Reshaping a nanobody against a DUF5615 protein

An arginine stands beside an aspartate at the end of a short, charged loop, just where the chain enters a strand. It belongs to our target, a DUF5615 domain-containing protein from unclassified Acidobacteriota, and our binder is a nanobody. All structures and binding outcomes here are computational predictions, and none has been measured.

Target sequence: MKFKVDENLPAEHAAMLRDAGHEADTVADQRLTGSDDAALFERCQAEGRILLTLDLDFGSVQAYPPKSHFGIVVFRSRTQDKPTLIALLNRLLPVFRNRSPKQQLWIVENDRVRYREE

Starting nanobody: QVQLVESGGGLVQTGGSLRLSCAASGRTDSIYEMGWFRQAPGKEREFVSSIYLRTGSTFYANSVKGRFTISRDNAKNTVYLQMNSLKAEDTAVYYCAASVNIPIGLLRPEYADYWGQGTQVTVSS

Computed backbone of the complex, before any changes:
């Protein structure tokens, strides 16, 4: 799968996705740092990429209808420190092997992924 | 909606066996994990066992490992708990639970979206 890793996530997430056999860009790699949410979203759709982010604003199904995008994955762990986010992606990688977030909003909690299609 | 119906509880002597069943109906294609919790009088509901319906991966509380076996029949939307070598401390109401969220950690009561009504298991000496 193809991913865009938002600037608010650890840069290690892109390397982890690549090591798992996916394609991954970061906002920093694209020199998009400081871009607003709408511009980042539009770039993801133009590139056919799944967005990974900590920004809960991307969790609005009204603003970002699931059927209109390649997938949005919002990390909502109890703490947002780097070790927690790295561990969380490690547990999420096996799920990506068998399931795509395409046309879905995923909310990734410590032990569960909640998702919406509408 | 999902409905869960347990069966197979009863009275059994120490060292005996029981097999619990939990049949799911409704939107069963949305279920990712099913499992069993139990609650003894005056205690909190505790995890017993669970199974991922997509992969068949199984999980057990330390107190039941080696004695209990969880299994599934996806064609019947049913999970089973085979309970062997029963002890007095296994006496409880056993509840079936289901989660429609994708599991990336342990099944806990707050993550169970649906519950059965419970079935009594009583182990006498």
């Amino acid at each position: 799968m193809k991913f865009k890793v938002d600037e608010n996530l650890p840069a290690e997430h892109a390397a982890m996705l690549r090591d798992a056999g996916h394609e991954a860009d970061t906002v920093a790699d694209q020199r998009l740092t400081g871009s607003d949410d709408a511009a980042l979203f539009e770039r993801c759709q133009a590139e056919g990429r799944i967005l990974l982010t900590l920004d809960l604003d991307f969790g609005s199904v009204q603003a970002y209808p699931p059927k209109s995008h390649f997938g949005i994955v919002v990390f909502r762990s109890r703490t947002q420190d780097k070790p927690t986010l790295i561990a969380l992606l490690n547990r999420l990688l096996p799920v990506f092997r068998n399931r795509s977030p395409k046309q879905q909003l995923w909310i990734v909690e410590n032990d569960r992924v909640r998702y919406r299609e509408e | 909606q999902v409905q869960l119906v347990e069966s197979g509880g009863g009275l059994v002597q120490t060292g005996g066996s029981l097999r619990l069943s939990c049949a799911a109906s409704g939107r069963t294609d949305s279920i990712y994990e099913m499992g069993w919790f139990r609650q003894a009088p005056g205690k909190e509901r505790e995890f017993v066992s669970s199974i991922y319906l997509r992969t068949g991966s199984t999980f057990y509380a330390n107190s039941v490992k080696g004695r209990f076996t969880i299994s599934r029949d996806n064609a019947k939307n049913t999970v089973y708990l085979q309970m062997n070598s029963l002890k007095a401390e296994d006496t409880a109401v056993y509840y079936c639970a289901a989660s429609v969220n994708i599991p990336i950690g342990l099944l806990r009561p707050e993550y169970a979206d649906y519950w059965g009504q419970g079935t009594q298991v009583t182990v006498s000496s």

Residues are numbered sequentially along each chain, without an antibody numbering scheme, which makes that arginine target R112. Each step applies one or more swaps to the best design so far, and only improvements are carried forward.

Step 1 tries L106R in the binder's CDR3 loop, and the design ranks lower. Neither it nor the starting nanobody can be placed reliably on the target, so no contacts explain the result. Leucine stays.

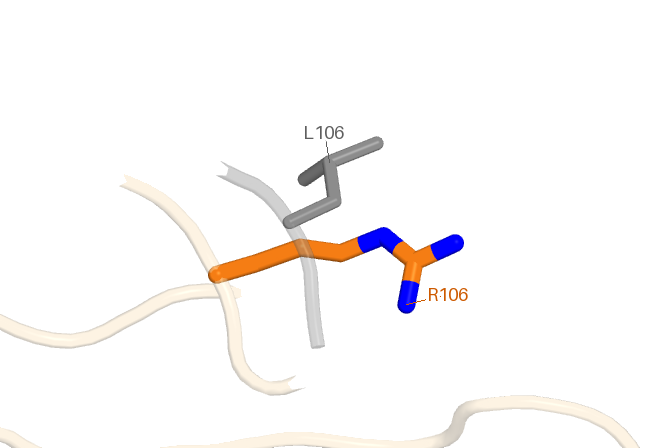
L106R, with the old side chain gray and the new one orange; target residues, blue in close-ups, are too distant to appear here. The close-ups each come from a single predicted structure, whose polar contacts are dashed; the discussion ignores those that don't recur across predictions.

Step 2 makes N101G in CDR3, and the modelled interface improves. The nanobody now has a well-defined position, with G101 grazing target V113 and R114. Glycine has no side chain to offer, so the gain probably comes from making room beside this target strand or freeing the backbone. The swap is kept.

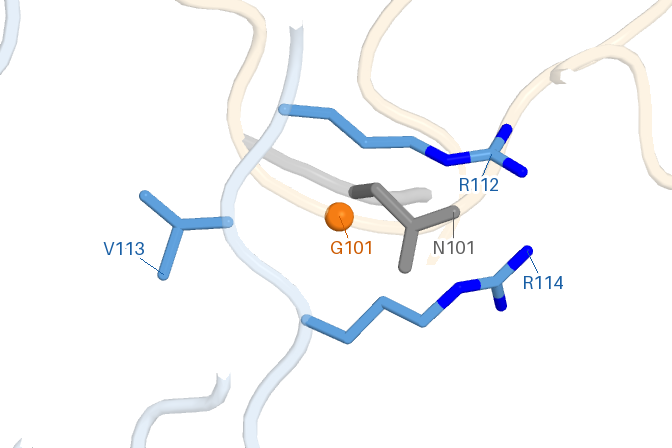
N101G beside target R112, V113 and R114.

In step 3, I104S ranks far lower. Binder I104, in CDR3, rests against target D111, R112 and V113, and its backbone hydrogen-bonds to that of D111. With serine, the placement becomes uncertain. Serine could make the same backbone bond, which suggests that isoleucine's nonpolar bulk is what is missed.

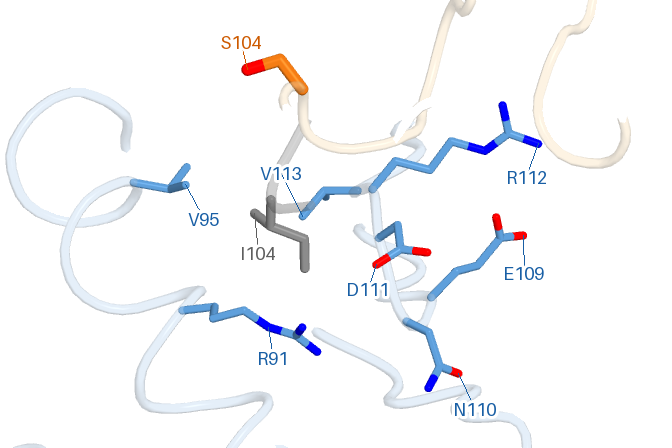
I104S laid onto the earlier design's pose, among target residues including D111, R112 and V113.

Step 4, S99G in CDR3, is inferior by the score. Binder S99 hydrogen-bonds to target R112, whereas the glycine variant has no dependable binding position. Loss of the hydroxyl, added flexibility or both could be responsible.

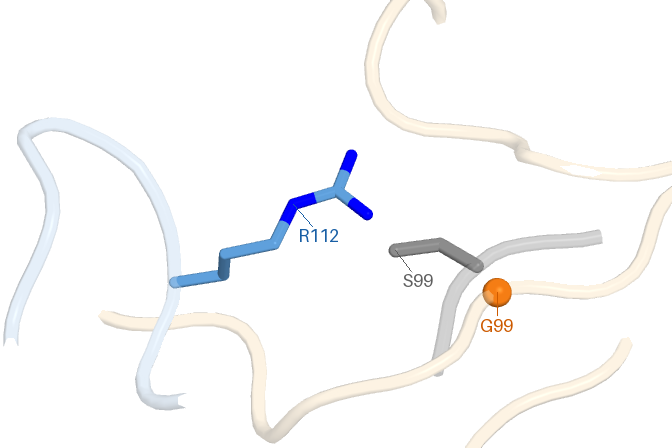
S99G next to target R112.

With I102W in step 5, the modelled interface deteriorates sharply. Binder I102, also in CDR3, nestles among target V95, R99, V113 and Y115 and pairs its backbone with that of V113. The tryptophan variant cannot be placed with confidence, plausibly because its broad ring does not fit this largely nonpolar patch while the backbones stay paired.

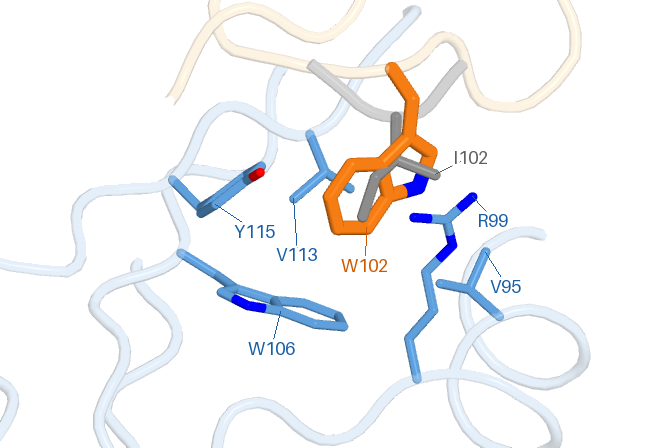
I102W with target V95, R99, W106, V113 and Y115.

Step 6 introduces D113W, which ranks far lower. Binder D113, near the end of CDR3, forms a salt bridge with target R114. Tryptophan replaces the negative charge with a large neutral ring, and no clear arrangement emerges. The charge pair probably matters, though the added bulk may also hurt.

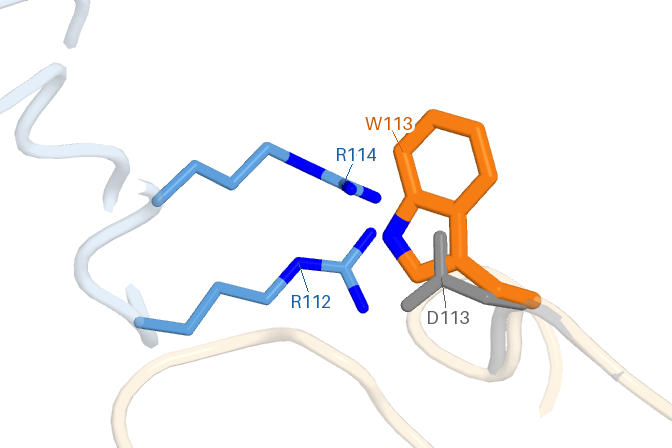
D113W laid onto the earlier design's pose, with target R112 and R114.

Step 7 tries I102V, and the result is far inferior by the score. Valine is only one carbon smaller than isoleucine, yet the model no longer settles on a complex. Read alongside I102W, this suggests that the patch around target V95, V113 and Y115 needs a close match in size and shape. Being hydrophobic is apparently not enough.

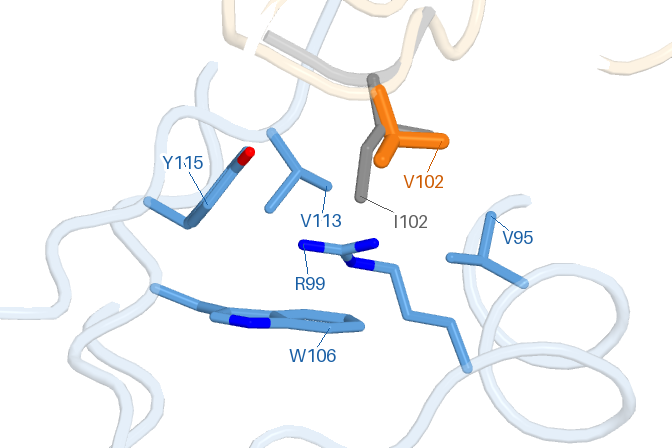
I102V with target V95, R99, W106, V113 and Y115.

In step 8, Y111F in CDR3 ranks lower. Binder Y111 hydrogen-bonds to target R78 and leans on target D111 and R112. Phenylalanine retains the ring but drops the hydroxyl, and the binding position becomes unclear. A polar group seems useful in such charged surroundings.

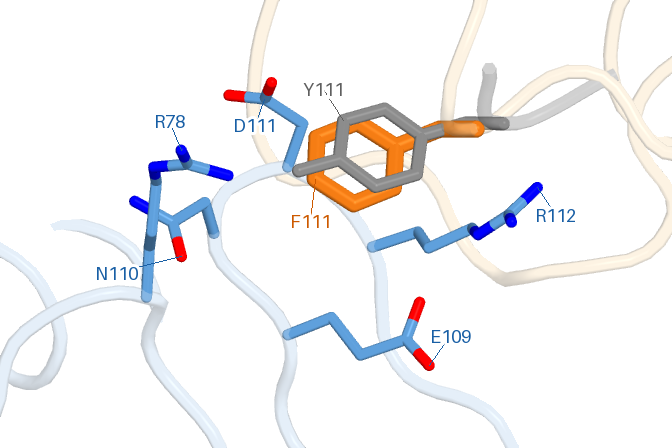
Y111F near target R78 and the loop from E109 to R112.

Step 9 makes L106M, and the modelled interface improves. Leucine only brushes target D111, while methionine brushes both D111 and R112. Elsewhere, a salt bridge between binder E110 and target R78 disappears. The flexible, unbranched methionine may sit more easily beside the loop, but such light contacts do not really explain the gain. L106M joins N101G in the best design so far.

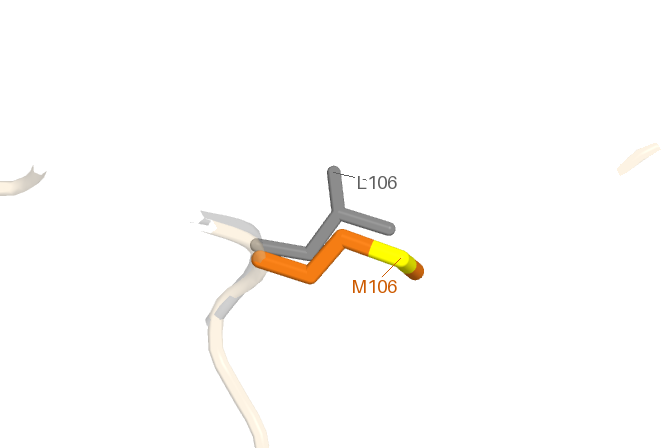
L106M, with no target residue near enough to be drawn.

Step 10, L107M, is inferior by the score. Binder L107 has only glancing contact with target R112, yet the methionine variant has no trustworthy placement. The contacts leave this unexplained, although leucine may help to shape CDR3 itself.

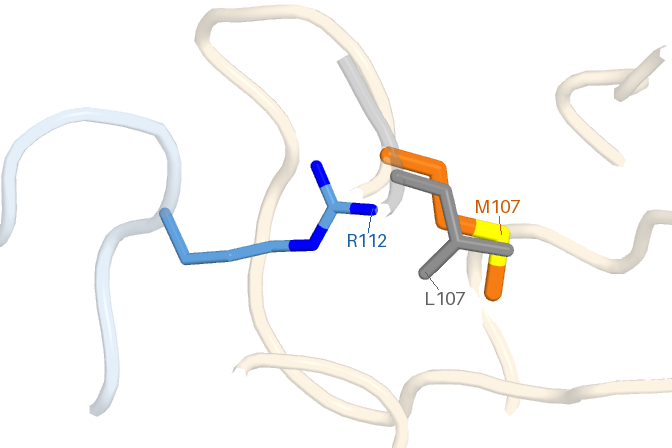
L107M beside target R112.

Step 11 brings Y111S, and the design ranks far higher. Tyrosine's hydrogen bond to target R78 and its contact with target D111 give way to a backbone-mediated hydrogen bond with target R114. Binder V100 loses its own backbone bond to R114, and binder I104 loses contact with target N110. Given the phenylalanine result, one reading is that this position favors polarity and does better without a ring, which may let CDR3 reseat. The swap is carried forward.

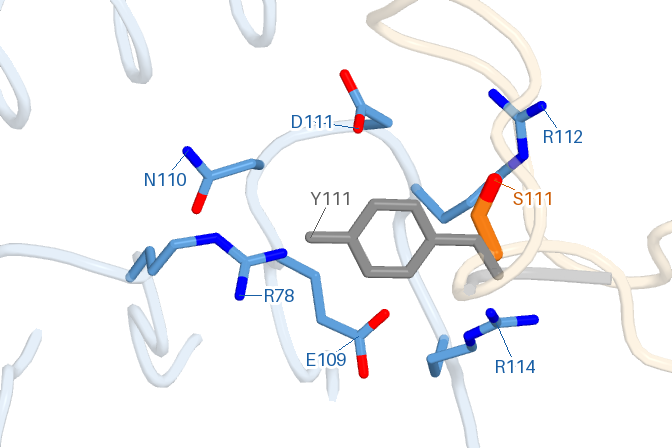
Y111S with target R78, R114 and the loop from E109 to R112.

After G105Y in step 12, the modelled interface deteriorates greatly. Binder G105, in CDR3, makes backbone hydrogen bonds with target D111 and R112. Tyrosine keeps the bond to D111 and presses against target R91 and D111, but loses the bond to R112. Backbone bonds from binder I104 to target R91 and from binder S111 to target R114 also go, although S111 gains a hydrogen bond to target D111. The added packing seems a poor trade for the close backbone approach that glycine allows.

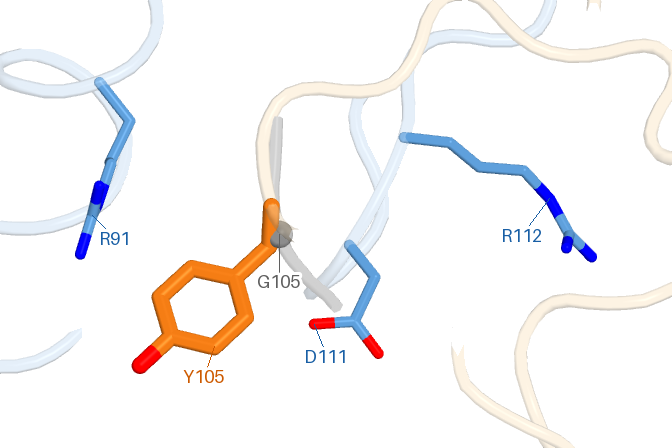
G105Y with target R91, D111 and R112.

Step 13 combines S99Y, G101Y, I104W and L107W, and ranks far lower. All the replaced residues lie against or just beside target R112, and binder I104 also bonds through the backbone to target R91 and D111. With the aromatic replacements, no convincing complex is predicted. Crowding is a likely cause, but no single swap can be blamed.

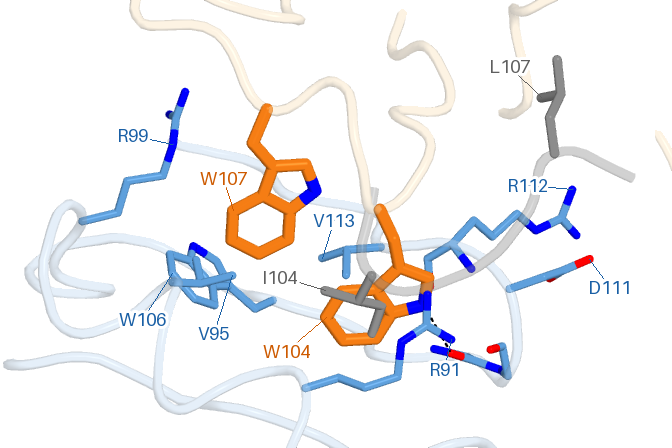
I104W and L107W with target residues including R91, D111, R112 and V113.

Step 14 applies S99F, G105D, L107I and S111V together, and the design is far inferior by the score. Binder F99 only skims target R112, where serine made a hydrogen bond. Binder D105 gains a salt bridge with target R91, but gives up glycine's backbone bonds and brings its negative charge close to target D111. Binder I107 grazes target D111 in place of R112, and binder V111 holds no lasting contact.

The effects spread: binder I102 trades target V95 for target W106, binder Y32 loses its hydrogen bond to target R99, and binder I104 loses its bond to target R91. The swaps cannot be judged separately, but the new salt bridge evidently does not offset the wider disruption.

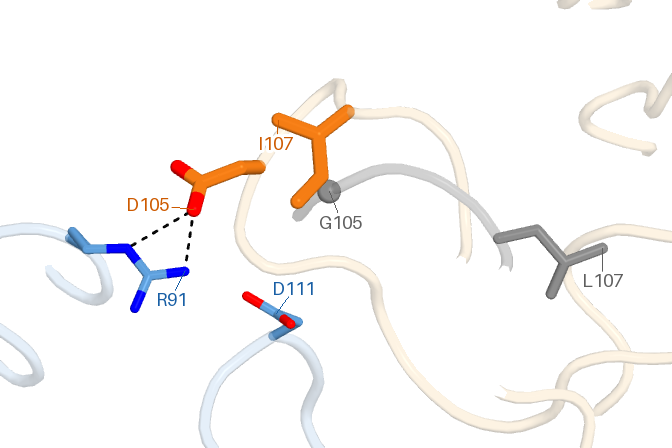
G105D and L107I near target R91 and D111, with the old binder laid onto the new pose.

In step 15, S99K ranks far lower. Like serine, lysine lies against target R112, but it exchanges the hydrogen bond there for a salt bridge with target D111 and a bond to that residue's backbone. Binder V100 and D113 gain polar links to target R112, and binder S111 to target D111. Meanwhile, the salt bridges from binder E33 to target R112 and from binder R108 to target D111 break, as does the backbone bond between binder G105 and target R112. The new charge appears to rewire a network that was better as it stood.

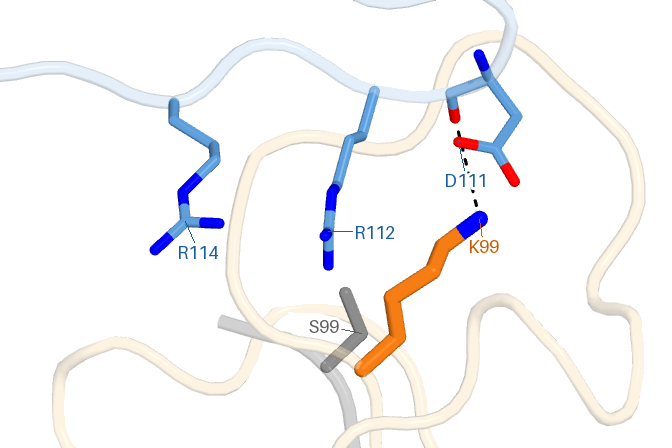
S99K with target D111, R112 and R114.

Step 16 combines Y32W, G101A, R108K and S111D, and the modelled interface improves. In CDR1, W32 keeps tyrosine's hydrogen bond to target Y115 and its packing against target R99, losing the hydrogen bond to R99 but adding packing against Y115. Binder A101 rests on target R112 and R114, which glycine only grazed. Binder K108 preserves the salt bridge with target D111, though it sits near the like-charged target R78. The binder's new D111 trades serine's backbone bond with target R114 for packing and a salt bridge with target R112, despite the nearby acids E109 and D111 of the target.

Elsewhere, binder S99 loses its hydrogen bond to target R112, and binder I102 its contact with target R99. Closer packing and the new charge pair may outweigh these costs, but no swap can take the credit alone. All four are kept.

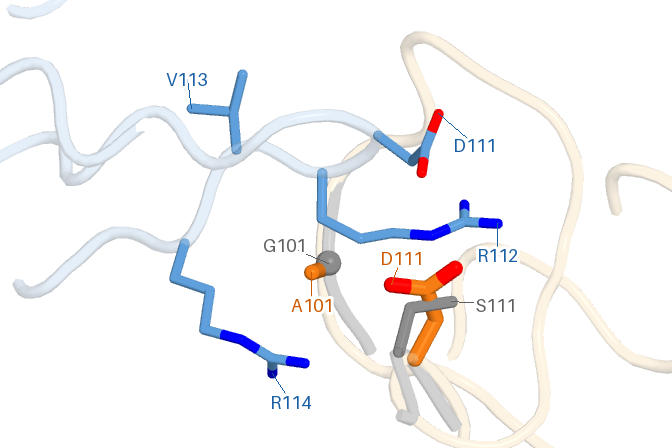
S111D and G101A with target D111, R112, V113 and R114.

This design is the best overall. It carries Y32W, N101A, L106M, R108K and Y111D relative to the start, ranks far higher, and has a confidently predicted interface.

Final nanobody: QVQLVESGGGLVQTGGSLRLSCAASGRTDSIWEMGWFRQAPGKEREFVSSIYLRTGSTFYANSVKGRFTISRDNAKNTVYLQMNSLKAEDTAVYYCAASVAIPIGMLKPEDADYWGQGTQVTVSS

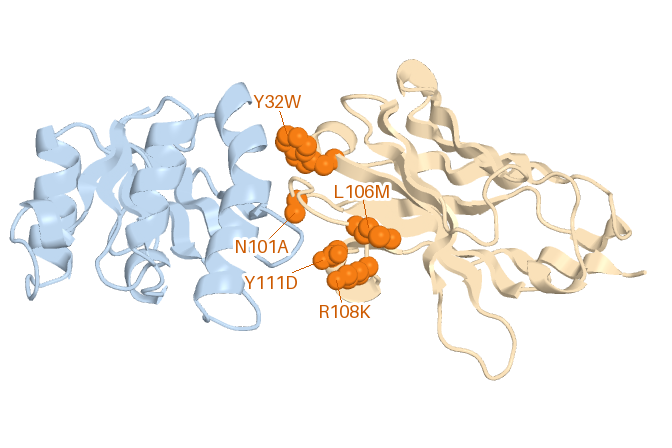
The whole final complex, with the target pale blue, the binder pale orange and the side chains that differ from the start as orange spheres.

Against this target, the predictions favor a CDR3 that pairs its backbone with target D111 and V113. Binder positions 102, 104 and 105 carry that pairing. They call for isoleucine at 102 to fit among target V95, V113 and Y115, isoleucine's nonpolar bulk at 104, and glycine at 105. Nearby, the favored binder residues are a small one at 101, serine at 99, methionine at 106, leucine at 107, and a small polar or acidic one at 111.

Around this core, the best model matches the target's charges. Binder E33 and D111 meet target R112, binder D113 meets target R114, and a basic residue at binder 108 meets target D111. An aromatic residue at binder 32 covers target R99 and Y115. The predictions disfavor crowding the CDR3 contact surface with large rings, trimming either isoleucine, replacing the acid at binder 113 with neutral bulk, and putting a positive charge at binder 99. A new contact is worth having only if it outweighs the ones it displaces.